# Mutations in a minibinder against a Collinsella pyridoxamine 5'-phosphate oxidase family protein

The target is a pyridoxamine 5'-phosphate oxidase family protein from Collinsella.

Target sequence: MRPMRLIKRQVTDADTIKNIVDSAQVLHVGAMDGDGMFVVPVNYGYRWHKKQDGAESLSLYLHSAREGRKAEAFFAGGTGGVRVAIELEEDRGNITGTFACAYSRSYRSIMGSGIVFAVDDPSEKEQALRLIMAHAAPDMPSPVFMPDALARVAIFRIDVDTLSAKERAPKQ

Starting binder sequence: MTAREWFSALFGDISEFSDEAIELIYRFLREGDEEARRELERRGLARTIDGPVFIKLPSGASALVFVLDDQ

In silico complex, binder last:
Amino acid sequence: MRPMRLIKRQVTDADTIKNIVDSAQVLHVGAMDGDGMFVVPVNYGYRWHKKQDGAESLSLYLHSAREGRKAEAFFAGGTGGVRVAIELEEDRGNITGTFACAYSRSYRSIMGSGIVFAVDDPSEKEQALRLIMAHAAPDMPSPVFMPDALARVAIFRIDVDTLSAKERAPKQ
Amino acid sequence: MTAREWFSALFGDISEFSDEAIELIYRFLREGDEEARRELERRGLARTIDGPVFIKLPSGASALVFVLDDQ
């Protein structure tokens, strides 16, 4: 039995990129601190911004405890922010061969980078949490935020400045 | 102060919560009882998303009440 083959293609179509951002479930963020490089998986929300030249830019939101390796790395950027890598992946299904080791997946992914900033404005923090919940937990009712709890959550915004997409699909 | 009185001061009308649900919420938020949080989640009354913990209010809204440390 011959194994399944996957064909990698670079995807540059804006609608396809937007569909991957909408359908992915987990954002992976690559960052650097004094102990080296690390990657964290997070739930996310997102917002597209239309610029005056008609181009669109992407902001990703994530929430976090205020303490821990991720939060410390992102806070260290201060007002200038810190550069991070990002990855989003849409899993379009499994492709299983006749041998246990001949396993492959059909997927689309985005890789990119941007600058992460802490969000301090309470109104933007509320908006970010709504965006994250709408994407990660669309089955939850609209959230309400106790002021003390809202103050305890860390919200980070990644302003994405480079993106590329790839698609890996099974042979028909 | 009873658990129900304490939680009502935070969230207003919670009359439809059972006494058991209120006790679990109190144990979680006041006593740091992690098993109480897990029981609330098993009952569908709480959900944790990357640290933030939401309680499902009788009104139907989801109240952000706590943030767990590093996941």

All structures and binding effects described here are predicted by computation, and none is measured.

## 1. F66A

F66A makes no appreciable difference to predicted binding. Binder F66, on strand 3, only grazes target A149 and R152, and alanine still brushes A149. Binder A61 also stops packing against target V144. The aromatic ring appears to contribute little in this background, and the starting design remains the baseline.

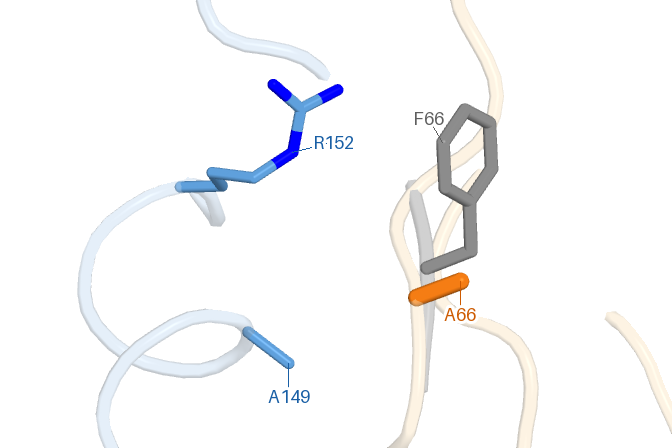
F66A beside target A149 and R152, with the old side chain in gray, the new one in orange and target residues in blue. Each close-up shows one of several predicted models, with close polar atoms joined by dashes; the description keeps to bonds found in a majority of the models.

## 2. A61S+S62I

Following A61S+S62I, the complex is predicted to be less stable. In the baseline, binder A61 rests against target V144, while its strand 3 neighbor S62 hydrogen bonds to the backbones of target P141 and V144. The variant cannot be placed reliably and is dropped. Added polarity at 61 or a branched side chain without a hydroxyl at 62 could be responsible, but the trial does not separate them.

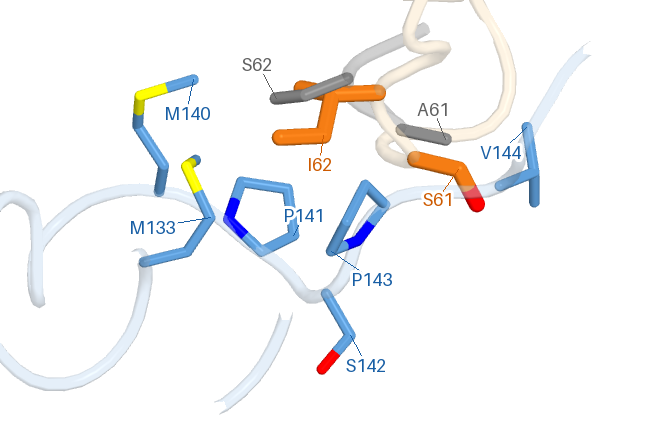
A61S+S62I with target M133 and the stretch from M140 to V144.

## 3. V67N

The V67N variant seems, by prediction, to bind less strongly than the baseline. Binder V67, on strand 3, nestles against target A65, R152 and V153. Asparagine brings a polar amide to this largely nonpolar contact, a plausible mismatch, although its own contacts cannot be modelled with confidence. Valine stays.

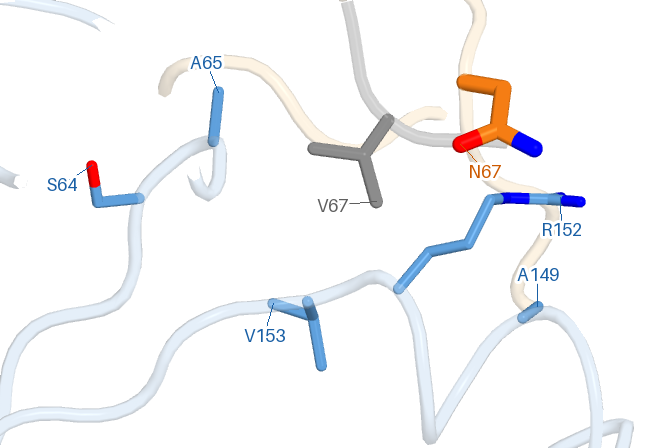
V67N laid onto the baseline pose, near target A65, R152 and V153.

## 4. D50Q

D50Q makes predicted binding weaker. Binder D50 lies in a loop against target V42 and N43, hydrogen bonding to both the side chain and backbone of N43. Glutamine is longer and uncharged, so it may not reproduce that geometry. No dependable bound structure is available to check this, and D50 is retained.

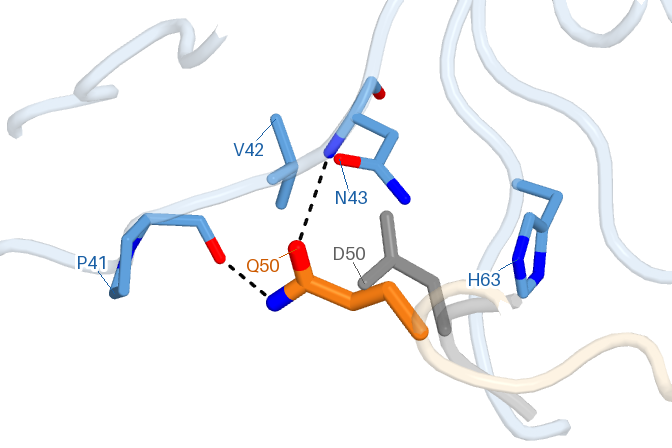
D50Q with target P41, V42, N43 and H63.

## 5. L57F

Following L57F, the modelled complex is less stable. Binder L57, on strand 2, makes only glancing contact with target V144, and the variant's position on the target is uncertain. The larger ring might crowd its surroundings, but the contacts do not explain the loss. The baseline is unchanged.

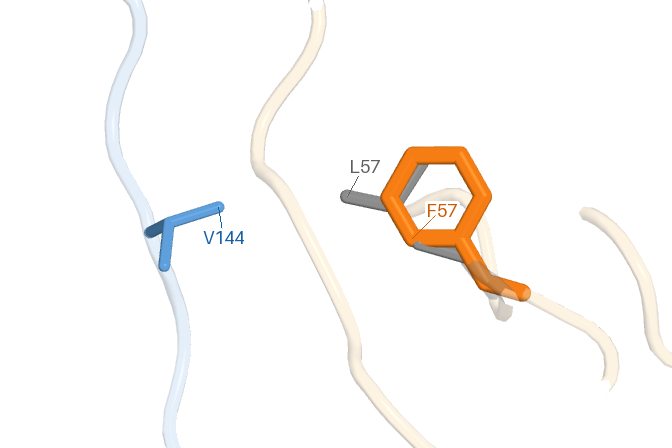
L57F superimposed on the baseline pose, beside target V144.

## 6. L10S+L64V

The L10S+L64V variant is expected to bind less strongly than the baseline. Binder L10, on helix 1, leans on target M146. Binder L64, on strand 3, pairs its backbone with target V144 and sets its side chain against F145 and A149. Both mutations remove nonpolar surface, and either could account for the result. The variant has no reliable binding mode and is set aside.

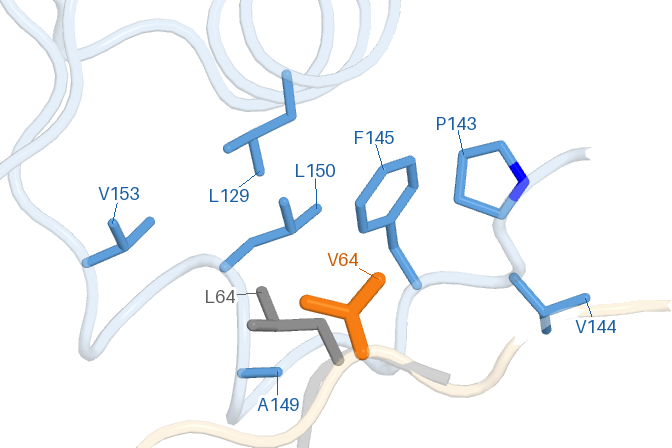
L64V among target residues including V144, F145 and A149.

## 7. R47K

R47K weakens computed binding. Binder R47, on strand 1, forms a salt bridge with target D139 and lies against M140. Lysine preserves the charge but lacks the reach and flat guanidinium group of arginine, which may matter here. Its placement is too uncertain to confirm this, and arginine is kept.

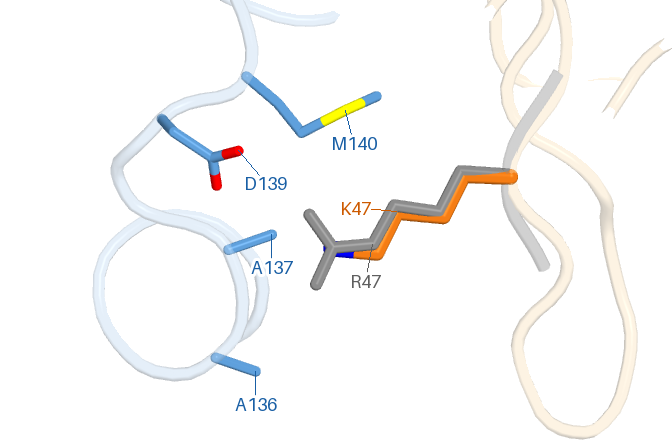
R47K overlaid on the baseline pose, with target A136, A137, D139 and M140.

## 8. L10Y+S62P

Following L10Y+S62P, the complex is predicted to be far more stable. Binder Y10 packs against target M146, as leucine does. Binder P62 gives up the serine hydrogen bond to target P141, keeps the backbone bond with V144, and gains packing against M133, M140 and P143. Elsewhere, binder R47 and I49 lose their packing with target M140 and N43, respectively, and binder D50 loses its bond to the N43 backbone.

The nonpolar proline ring plausibly suits this patch of methionine and proline, and it may also stiffen the binder backbone. Neither mutation is tested alone, however, so the gain belongs to the pair. Both enter the baseline.

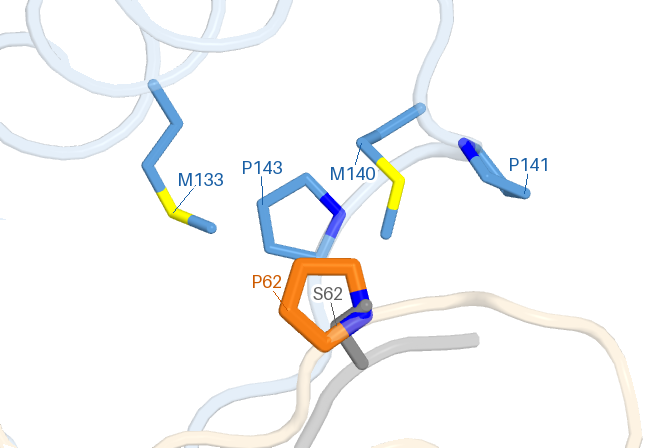
S62P with target M133, M140, P141 and P143.

## 9. P52L

It seems from the prediction that the P52L variant binds more strongly than the baseline. Binder residue 52, on strand 2, sits against target H63 before and after the change. Binder D50 gains a hydrogen bond to that histidine, and binder F66 now packs against target R152. Leucine may let the surrounding strands settle more closely onto the target. P52L is carried forward.

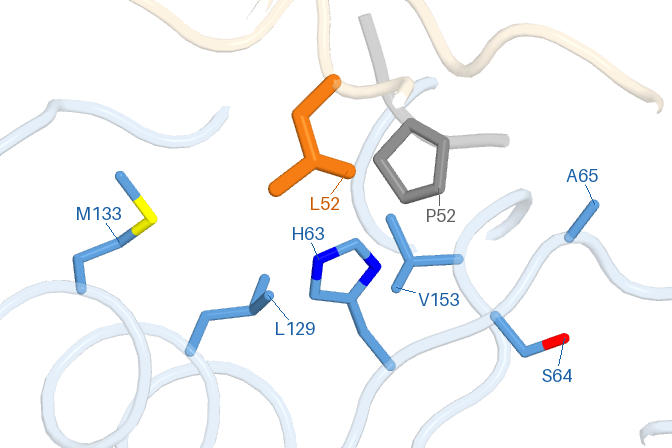
P52L with target H63, S64, A65, L129, M133 and V153.

## 10. F11Y

F11Y makes modelled binding weaker. Either ring at this helix 1 position contacts target M146, and the variant even adds a salt bridge between binder D69 and target R152. The contacts thus leave the loss unexplained, although the hydroxyl may be costly to accommodate in nonpolar surroundings. F11 stays.

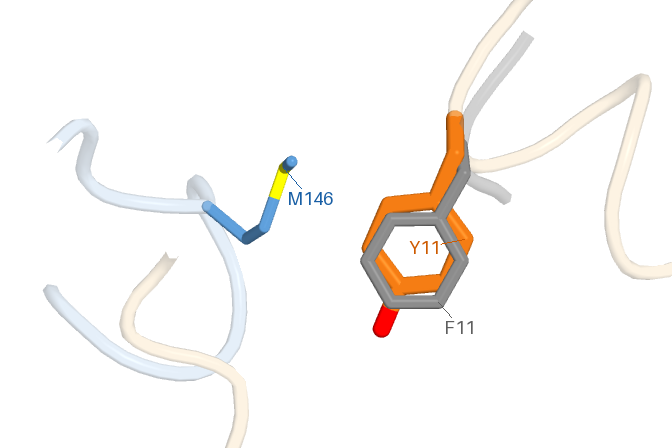
F11Y beside target M146.

## 11. A61V

Following A61V, the computed complex is about equally stable. In the current baseline, binder A61 only skims target S142 and V144, whereas valine packs against P143 and V144. Binder R47 regains its salt bridge with target D139, and binder L52 reaches target M133. These added contacts bring no clear net benefit, so the baseline keeps alanine.

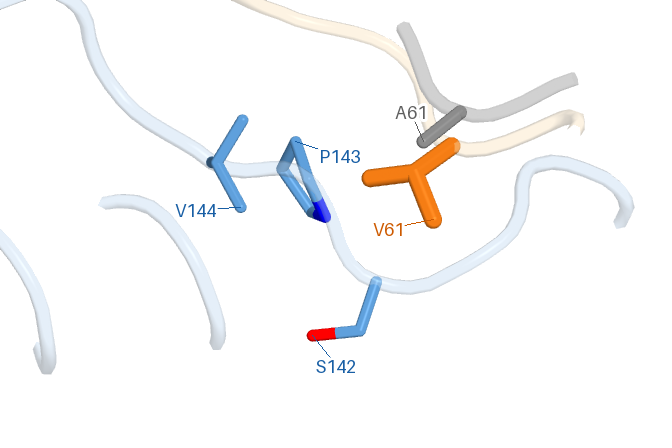
A61V with target S142, P143 and V144.

## 12. V65A

The V65A variant is predicted to bind less strongly than the baseline. Valine and alanine at this strand 3 position both make only marginal contact with target M146 and A149, so the interface offers no clear cause. Valine favors strand conformations more than alanine does and may support the binder's fold. It is retained.

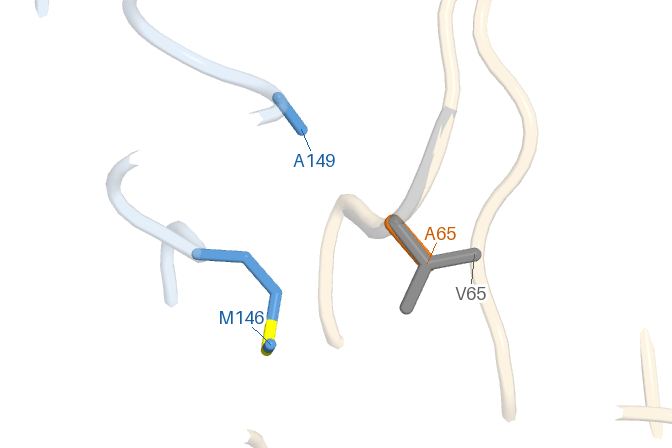
V65A near target M146 and A149.

## 13. F11L

F11L reduces predicted binding strength. Leucine still meets target M146, as binder F11 does, so no lost contact accounts for the result. Taken with F11Y, this suggests that the position prefers a ring without a polar substituent. The mutation is not adopted.

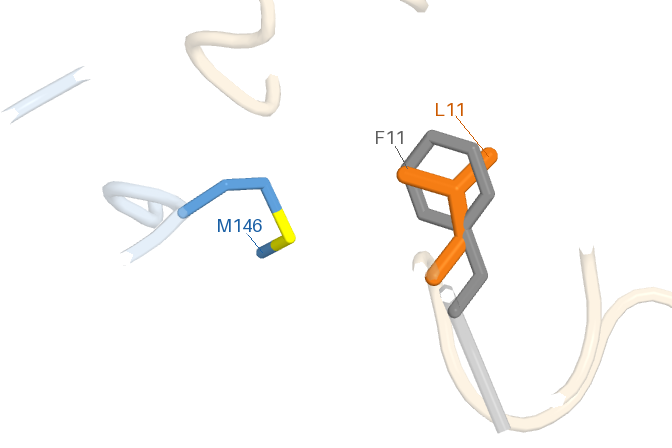
F11L beside target M146.

## 14. F7V

Following F7V, the modelled complex is more stable. Binder position 7, on helix 1, has no persistent contact with the target as either phenylalanine or valine. The effect is presumably indirect, perhaps through the way the helix sits against the rest of the binder. F7V joins the baseline.

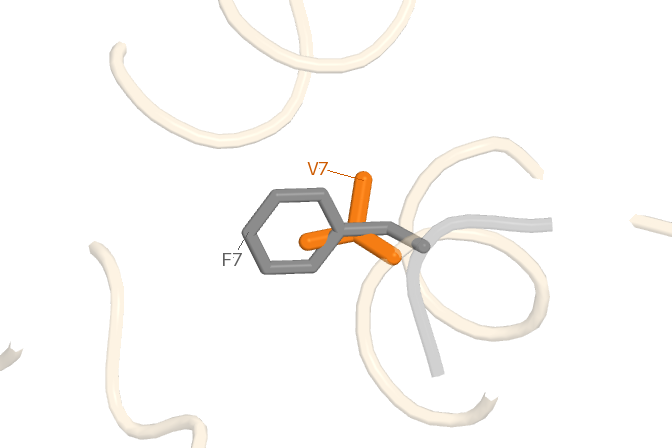
F7V, with no target residue close enough to be drawn.

## 15. A63I

The A63I variant appears, in the computation, to bind less strongly than the baseline. Binder A63, on strand 3, lightly touches target V144 and M146. Isoleucine packs against both, but binder F11 loses its contact with M146. The bulkier residue may therefore displace a more useful interaction, and alanine is kept.

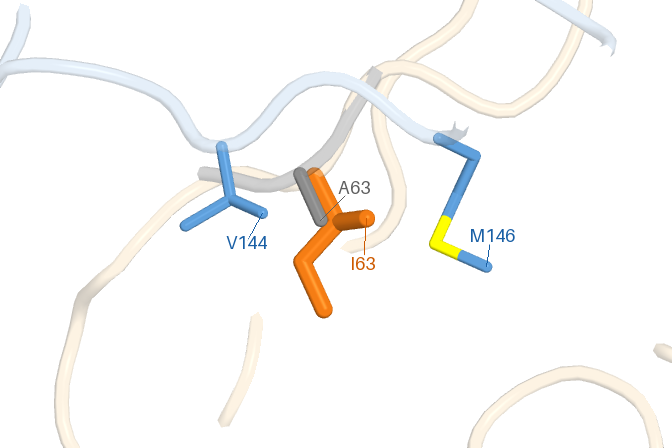
A63I with target V144 and M146.

## Final design and target preferences

The best design overall is F7V+L10Y+P52L+S62P, which is predicted to bind far more strongly than the starting design and has a confidently modelled interface.

Final binder sequence: MTAREWVSAYFGDISEFSDEAIELIYRFLREGDEEARRELERRGLARTIDGLVFIKLPSGAPALVFVLDDQ

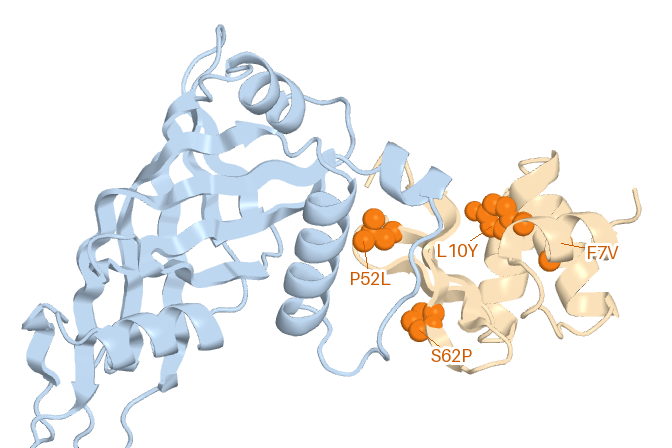
The final complex, with the target in pale blue, the binder in pale orange and the side chains that differ from the start as orange spheres.

The predictions favor a binder whose strand 3 runs along the target loop from M140 to M146. Binder P62 makes a backbone hydrogen bond with target V144, and binder L64 does so with V144 and M146. Nonpolar side chains surround this pairing. Proline at 62 covers target M140 through P143, leucine at 64 meets F145 and A149, and valine at 67 meets V153. Binder F66 lies against target R152, although its ring is dispensable in the starting design.

On helix 1, the predictions favor aromatic residues against target M146. Phenylalanine is preferred to tyrosine or leucine at 11. Tyrosine at 10 also packs against and hydrogen bonds to target D148, though its benefit is seen only together with P62. Away from the interface, valine is preferred to phenylalanine at 7.

Binder I49 and F54 provide hydrophobic cover for target M140, with F54 also reaching M133. Near target H63, the favored arrangement is leucine at 52 for packing and a short carboxylate at 50 for hydrogen bonds to target N43 and H63.

In the backgrounds tested, the predictions disfavor a polar amide at binder position 67, glutamine at 50, lysine at 47, a smaller residue at 65 and added bulk at 57 or 63, as well as the pairs A61S+S62I and L10S+L64V. They favor preserving the backbone pairing and the close nonpolar fit around it over simply adding contacts.